A single tryptophan lies at the site we are looking at, on a small patch of strands flanked by loops and a helix. It belongs to our target, a HicB family antitoxin of a type II toxin-antitoxin system from Eubacteriales.

Here is the target, possibly one domain of the protein: MDKLYYPAIMHPEDEGGYSVWLHDVSGCISQGETLPEAVENIKDALGLYYEDAAEGKSTLPAPSAPNGAELESGEFVVMIEFSPSEYLKASSTKAVKKTLSIPAWLNNMAEAQQLNFSAVLQSALVERLNAGLSE

And here is our starting binder, a nanobody: QVQLVESGGGLVQAGGSLRLSCAASGSVSSINSMGWYRQAPGKQRDFLAVILEDDYAIYADSVKGRFTISRDNAKNTAYLQMNSLKVEDTAVYYCAAIIGRRKQRLYWGQGTQVTVSS

Every structure and every effect on binding here is computed, not measured. Numbering is sequential along each chain rather than by an antibody scheme, and "position" always means the binder.

At the outset, the binder's CDR2 lies across the target's strands, around W21 and I29. CDR3 meets the helix at D44 and L48, while the framework's Y37 and W108 hydrogen-bond to the target's Y49 and D52. We compare each candidate with the reference, the best design so far.

We begin with S to I at position 33, in CDR1, and predicted affinity falls. The serine only grazes the target's I29. With isoleucine, the model cannot place the binder reliably, perhaps because a branched side chain has too little room.

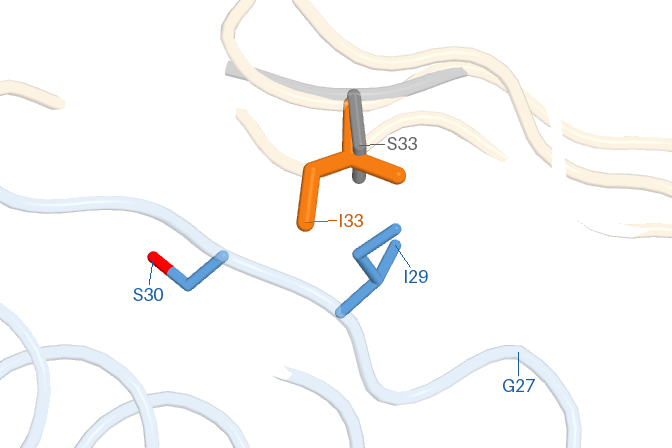
S to I at position 33, overlaid on the earlier pose near the target's G27, I29 and S30, with the old side chain gray, the new one orange and target residues blue. Dashes in these pictures mark polar contacts in a single prediction; only those that persist from model to model count as bonds in the text.

Pairing S to G at position 33 with V to F at position 50 gives a predicted affinity loss. The valine, in CDR2, rests against the target's G27 and I29. No dependable pose emerges, and we cannot divide the blame between the mutations.

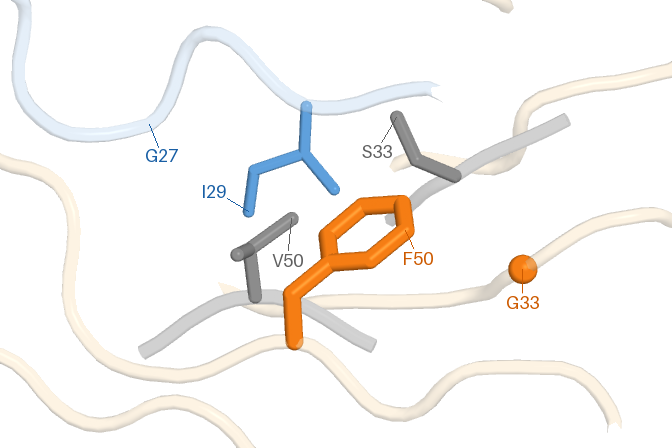
S to G at position 33 and V to F at position 50, beside the target's G27 and I29.

Q to I at position 104, in CDR3, is flagged for a possible drop in affinity. The glutamine hydrogen-bonds to the target's D44, which an isoleucine side chain cannot do. The pose becomes uncertain, so a poor fit for a greasy residue here is only a guess.

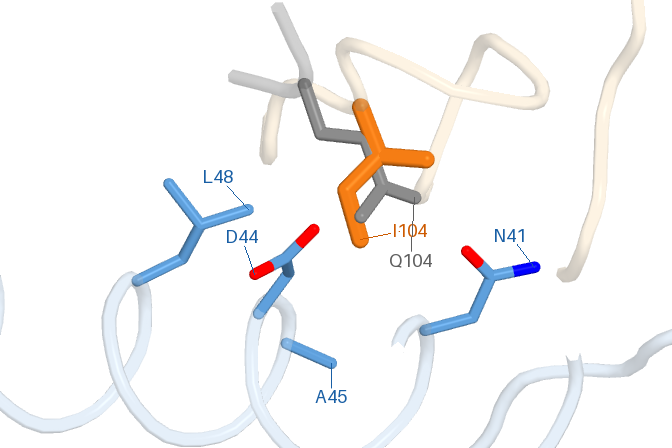
Q to I at position 104, with the target's N41, D44, A45 and L48.

According to the model, V to W at position 50 weakens binding. Again there is no trustworthy pose, but this time the mutation stands alone. Valine fits against the target's G27 and I29, and a double ring is plausibly too large for that space.

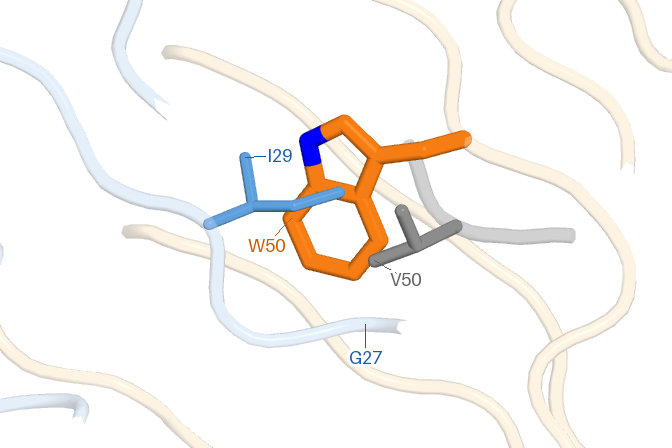
V to W at position 50, next to the target's G27 and I29.

I to L at position 58, together with L to R at position 106, is predicted to make a better binder. At 58, in CDR2, leucine keeps isoleucine's contacts with the target's W21 and I29. At 106, in CDR3, arginine still lies against the target's L48, but also packs on and hydrogen-bonds to Y49 and forms a salt bridge with D52. Meanwhile the binder's Q104 and W108 lose their hydrogen bonds, and its V50 leaves the target's G27. The charge pair is an attractive explanation, though either mutation could be responsible. This becomes the reference.

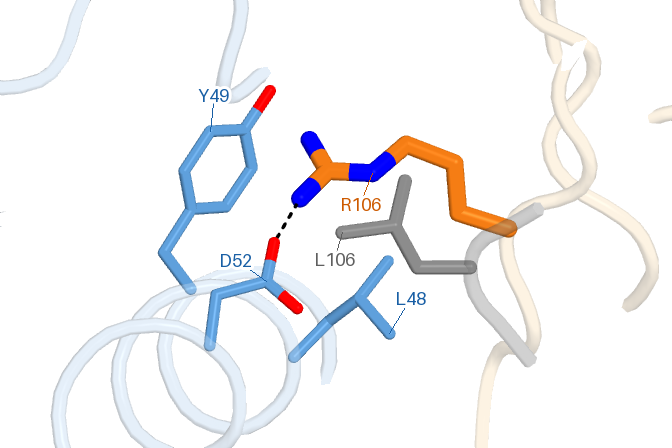
L to R at position 106, with the target's L48, Y49 and D52.

L to H at position 52 plus E to G at position 53, both in CDR2, is expected to hurt binding. Histidine keeps leucine's contacts with the target's I29 and Q31 but loses S30, and glycine gives up glutamate's hydrogen bond to Q31. A looser hold on this strand may outweigh small gains elsewhere.

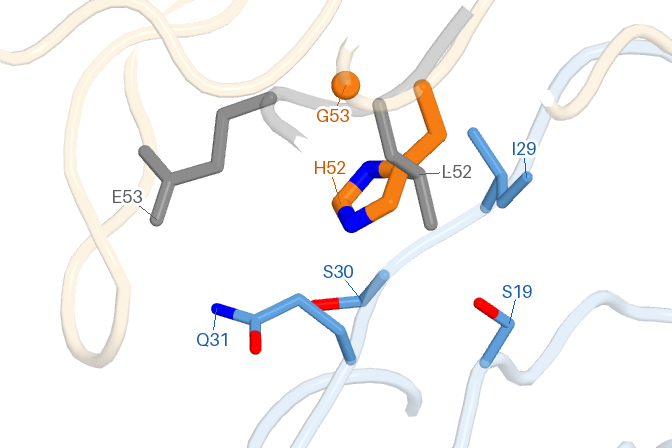
L to H at position 52 and E to G at position 53, near the target's S19, I29, S30 and Q31.

With D to Q at position 54 and R to L at position 106, predicted affinity stays about where it is. Glutamine removes a negative charge from beside the target's E13 and makes only glancing contacts. Leucine trades arginine's bonds to the target's Y49 and D52 for packing on L48 alone, while the binder's W108 regains its hydrogen bond to D52. These effects may cancel, or arginine may matter less than it appears. We keep the reference.

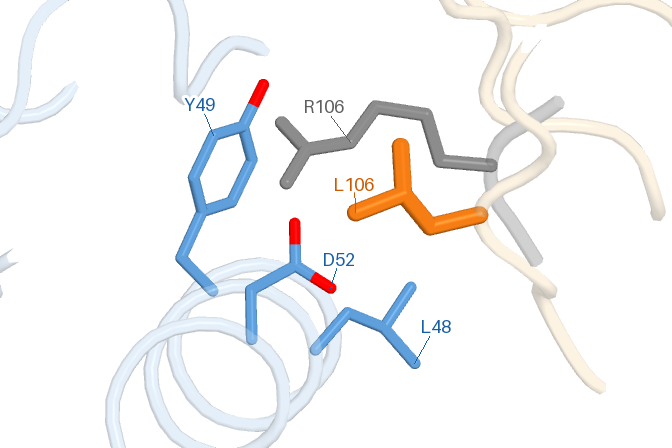
R to L at position 106, alongside the target's L48, Y49 and D52.

Q to K at position 104 yields a predicted affinity gain. In this reference the glutamine rests on the target's A45, whereas lysine merely brushes N41 and L48. Elsewhere, the binder's V50, Y56 and I98 pick up packing on the target's G27, I29 and L48, respectively. A positive charge may suit this acidic target, but lysine's own contacts do not explain the gain. We carry it forward in a new reference.

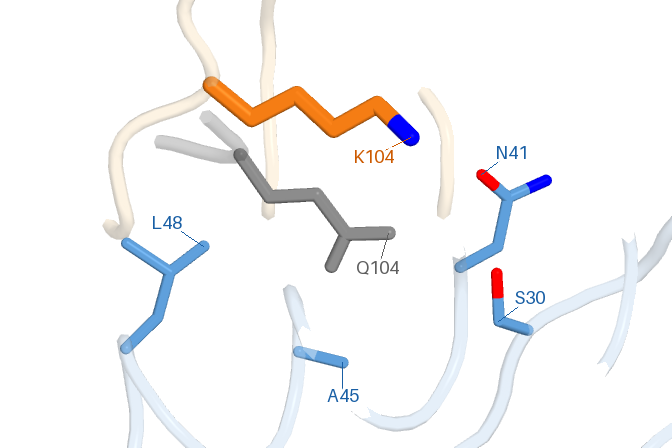
Q to K at position 104, with the target's S30, N41, A45 and L48.

I to F at position 98 with R to M at position 106 raises a flag for a large predicted loss. The isoleucine, in CDR3, sits against the target's L48, and methionine cannot reproduce arginine's salt bridge to D52. With no reliable pose, we cannot separate added bulk from lost charge.

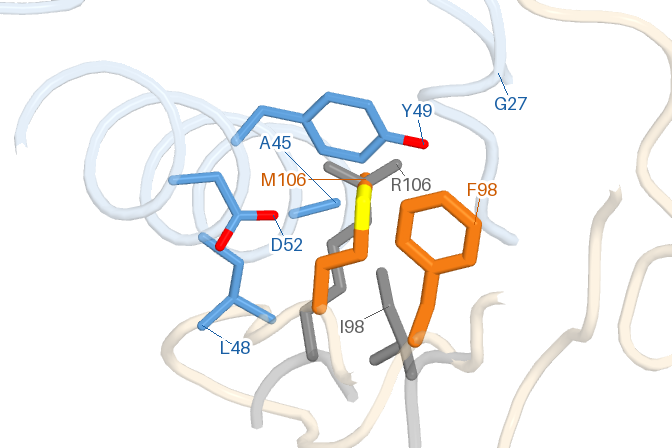
I to F at position 98 and R to M at position 106, overlaid on the earlier pose near the target's A45, L48, Y49 and D52.

The model says that V to F at position 50, combined with L to F at position 52, reduces binding. The ring at 50 keeps the target's I29 but loses G27, while the ring at 52 leaves S30 and spreads onto S19, W21 and Q31. The pose shifts, and the binder's Y37 swaps its hydrogen bond from the target's Y49 to the backbone of G27. The rings seem to find room only by displacing the binder.

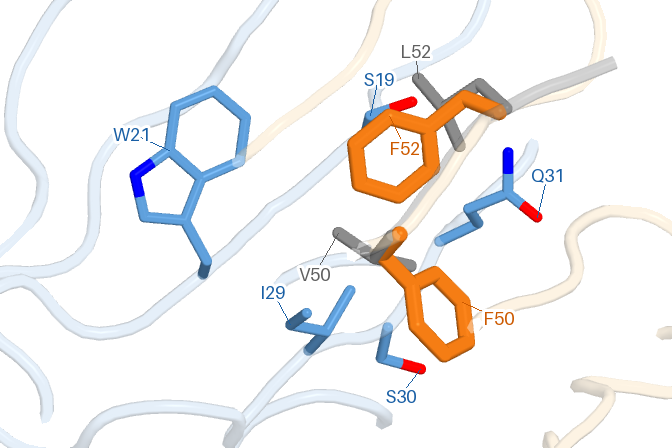
V to F at position 50 and L to F at position 52, overlaid near the target's S19, W21, I29, S30 and Q31.

R to I at position 106 is predicted to make a far worse binder. The bonds to the target's Y49 and D52 vanish, and the pose changes so that isoleucine lands on S19, W21 and I29. Arginine probably helps hold CDR3 on the helix. Yet leucine was tolerated in other backgrounds, so isoleucine's branching close to the backbone may matter too.

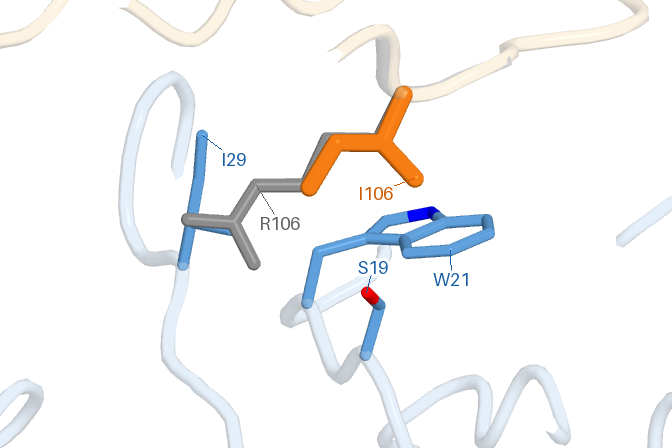
R to I at position 106, overlaid with the target's S19, W21 and I29.

L to V at position 58 is likely to be very detrimental to modelled binding. Leucine spans the target's W21 and I29, as the original isoleucine does, but valine reaches only W21. The binder's V50 also loses the target's G27. One carbon less apparently leaves this hydrophobic patch underfilled.

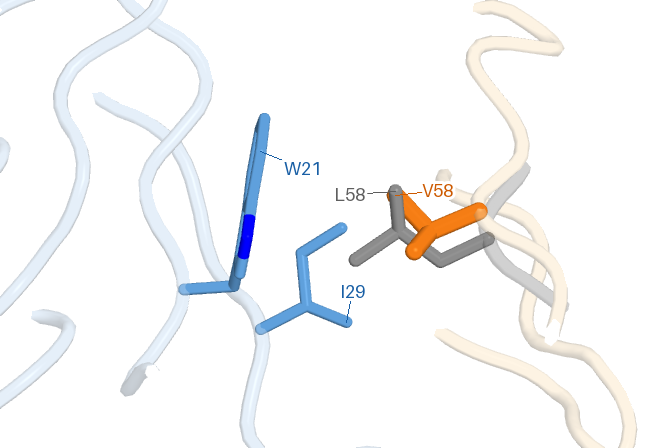
L to V at position 58, beside the target's W21 and I29.

If we make L to I at position 52 and K to A at position 104, expected affinity drops sharply. Isoleucine keeps the target's I29 but loses S30, and alanine removes the charge and only skims L48. The binder's Y56 loses some packing and its W108 loses the bond to the target's D52. Either mutation could be the cause.

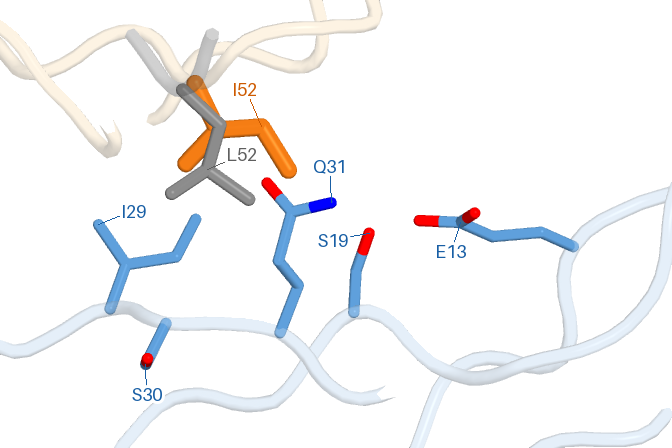
L to I at position 52, with the target's E13, S19, I29, S30 and Q31.

S to I at position 33, now on the current reference, brings a large predicted loss. Once more, replacing serine's light touch on the target's I29 leaves no convincing pose. The repeat supports the idea that space is tight.

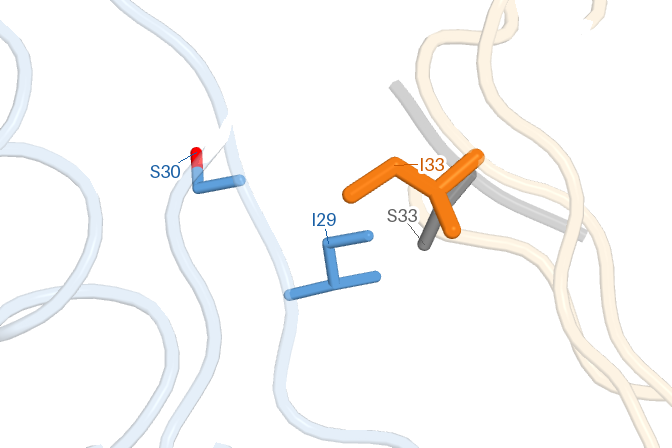
S to I at position 33, near the target's I29 and S30.

V to H at position 50 with K to R at position 104 is flagged for a steep predicted decline. Histidine keeps the target's I29 but loses G27, while arginine hydrogen-bonds to S30 and lies against N41. New hydrogen bonds also form elsewhere, but the binder's R106 and W108 lose theirs to the target's Y49 and D52. This fits the trouble with rings at 50, without isolating it.

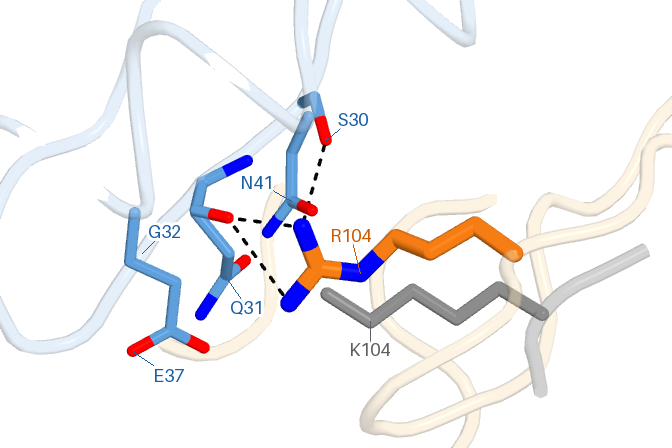
K to R at position 104, overlaid with the target's S30, Q31, E37 and N41.

According to the model, L to N at position 52 greatly strengthens binding. Leucine simply packs on the target's I29 and S30. Asparagine keeps both, adds Q31, and hydrogen-bonds to S19 and the backbone of S30. Next door, the binder's E53 gains a backbone hydrogen bond to the target's Q31, though its Y56 lets go of I29. A compact amide seems to satisfy polar groups that leucine can only cover. This becomes the reference.

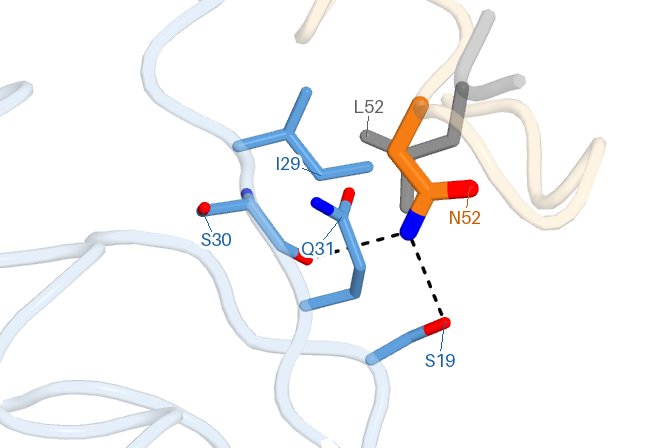
L to N at position 52, among the target's S19, I29, S30 and Q31.

That candidate is the best overall, predicted to bind far better than the start, with a confidently modelled interface. It carries N52, L58, K104 and R106.

Its sequence is: QVQLVESGGGLVQAGGSLRLSCAASGSVSSINSMGWYRQAPGKQRDFLAVINEDDYALYADSVKGRFTISRDNAKNTAYLQMNSLKVEDTAVYYCAAIIGRRKKRRYWGQGTQVTVSS

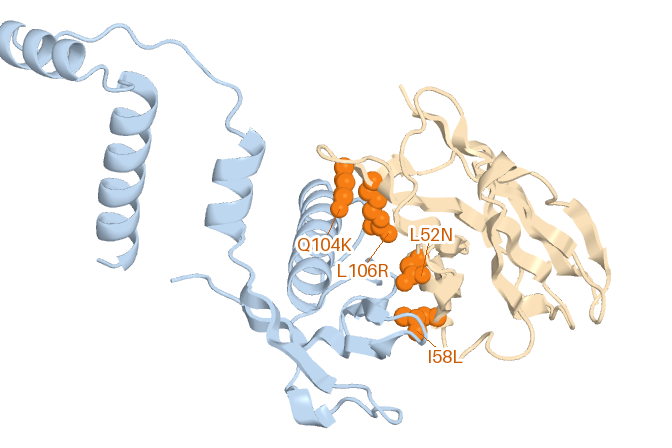
The final complex, with the target pale blue, the binder pale orange and side chains that differ from the start as orange spheres.

So what does this target want? On its strands, the predictions favor asparagine at position 52 for hydrogen bonds to S19 and S30, a compact valine at 50 against G27 and I29, and an aliphatic side chain at 58 long enough to span W21 and I29. The binder's E53 and Y56 complete that face. On the helix, they favor arginine at 106 facing Y49 and D52, supported by the binder's Y37, I98 and W108, and lysine at 104, for reasons the contacts leave open. They argue against rings at 50, valine at 58, and isoleucine at 33, 104 or 106.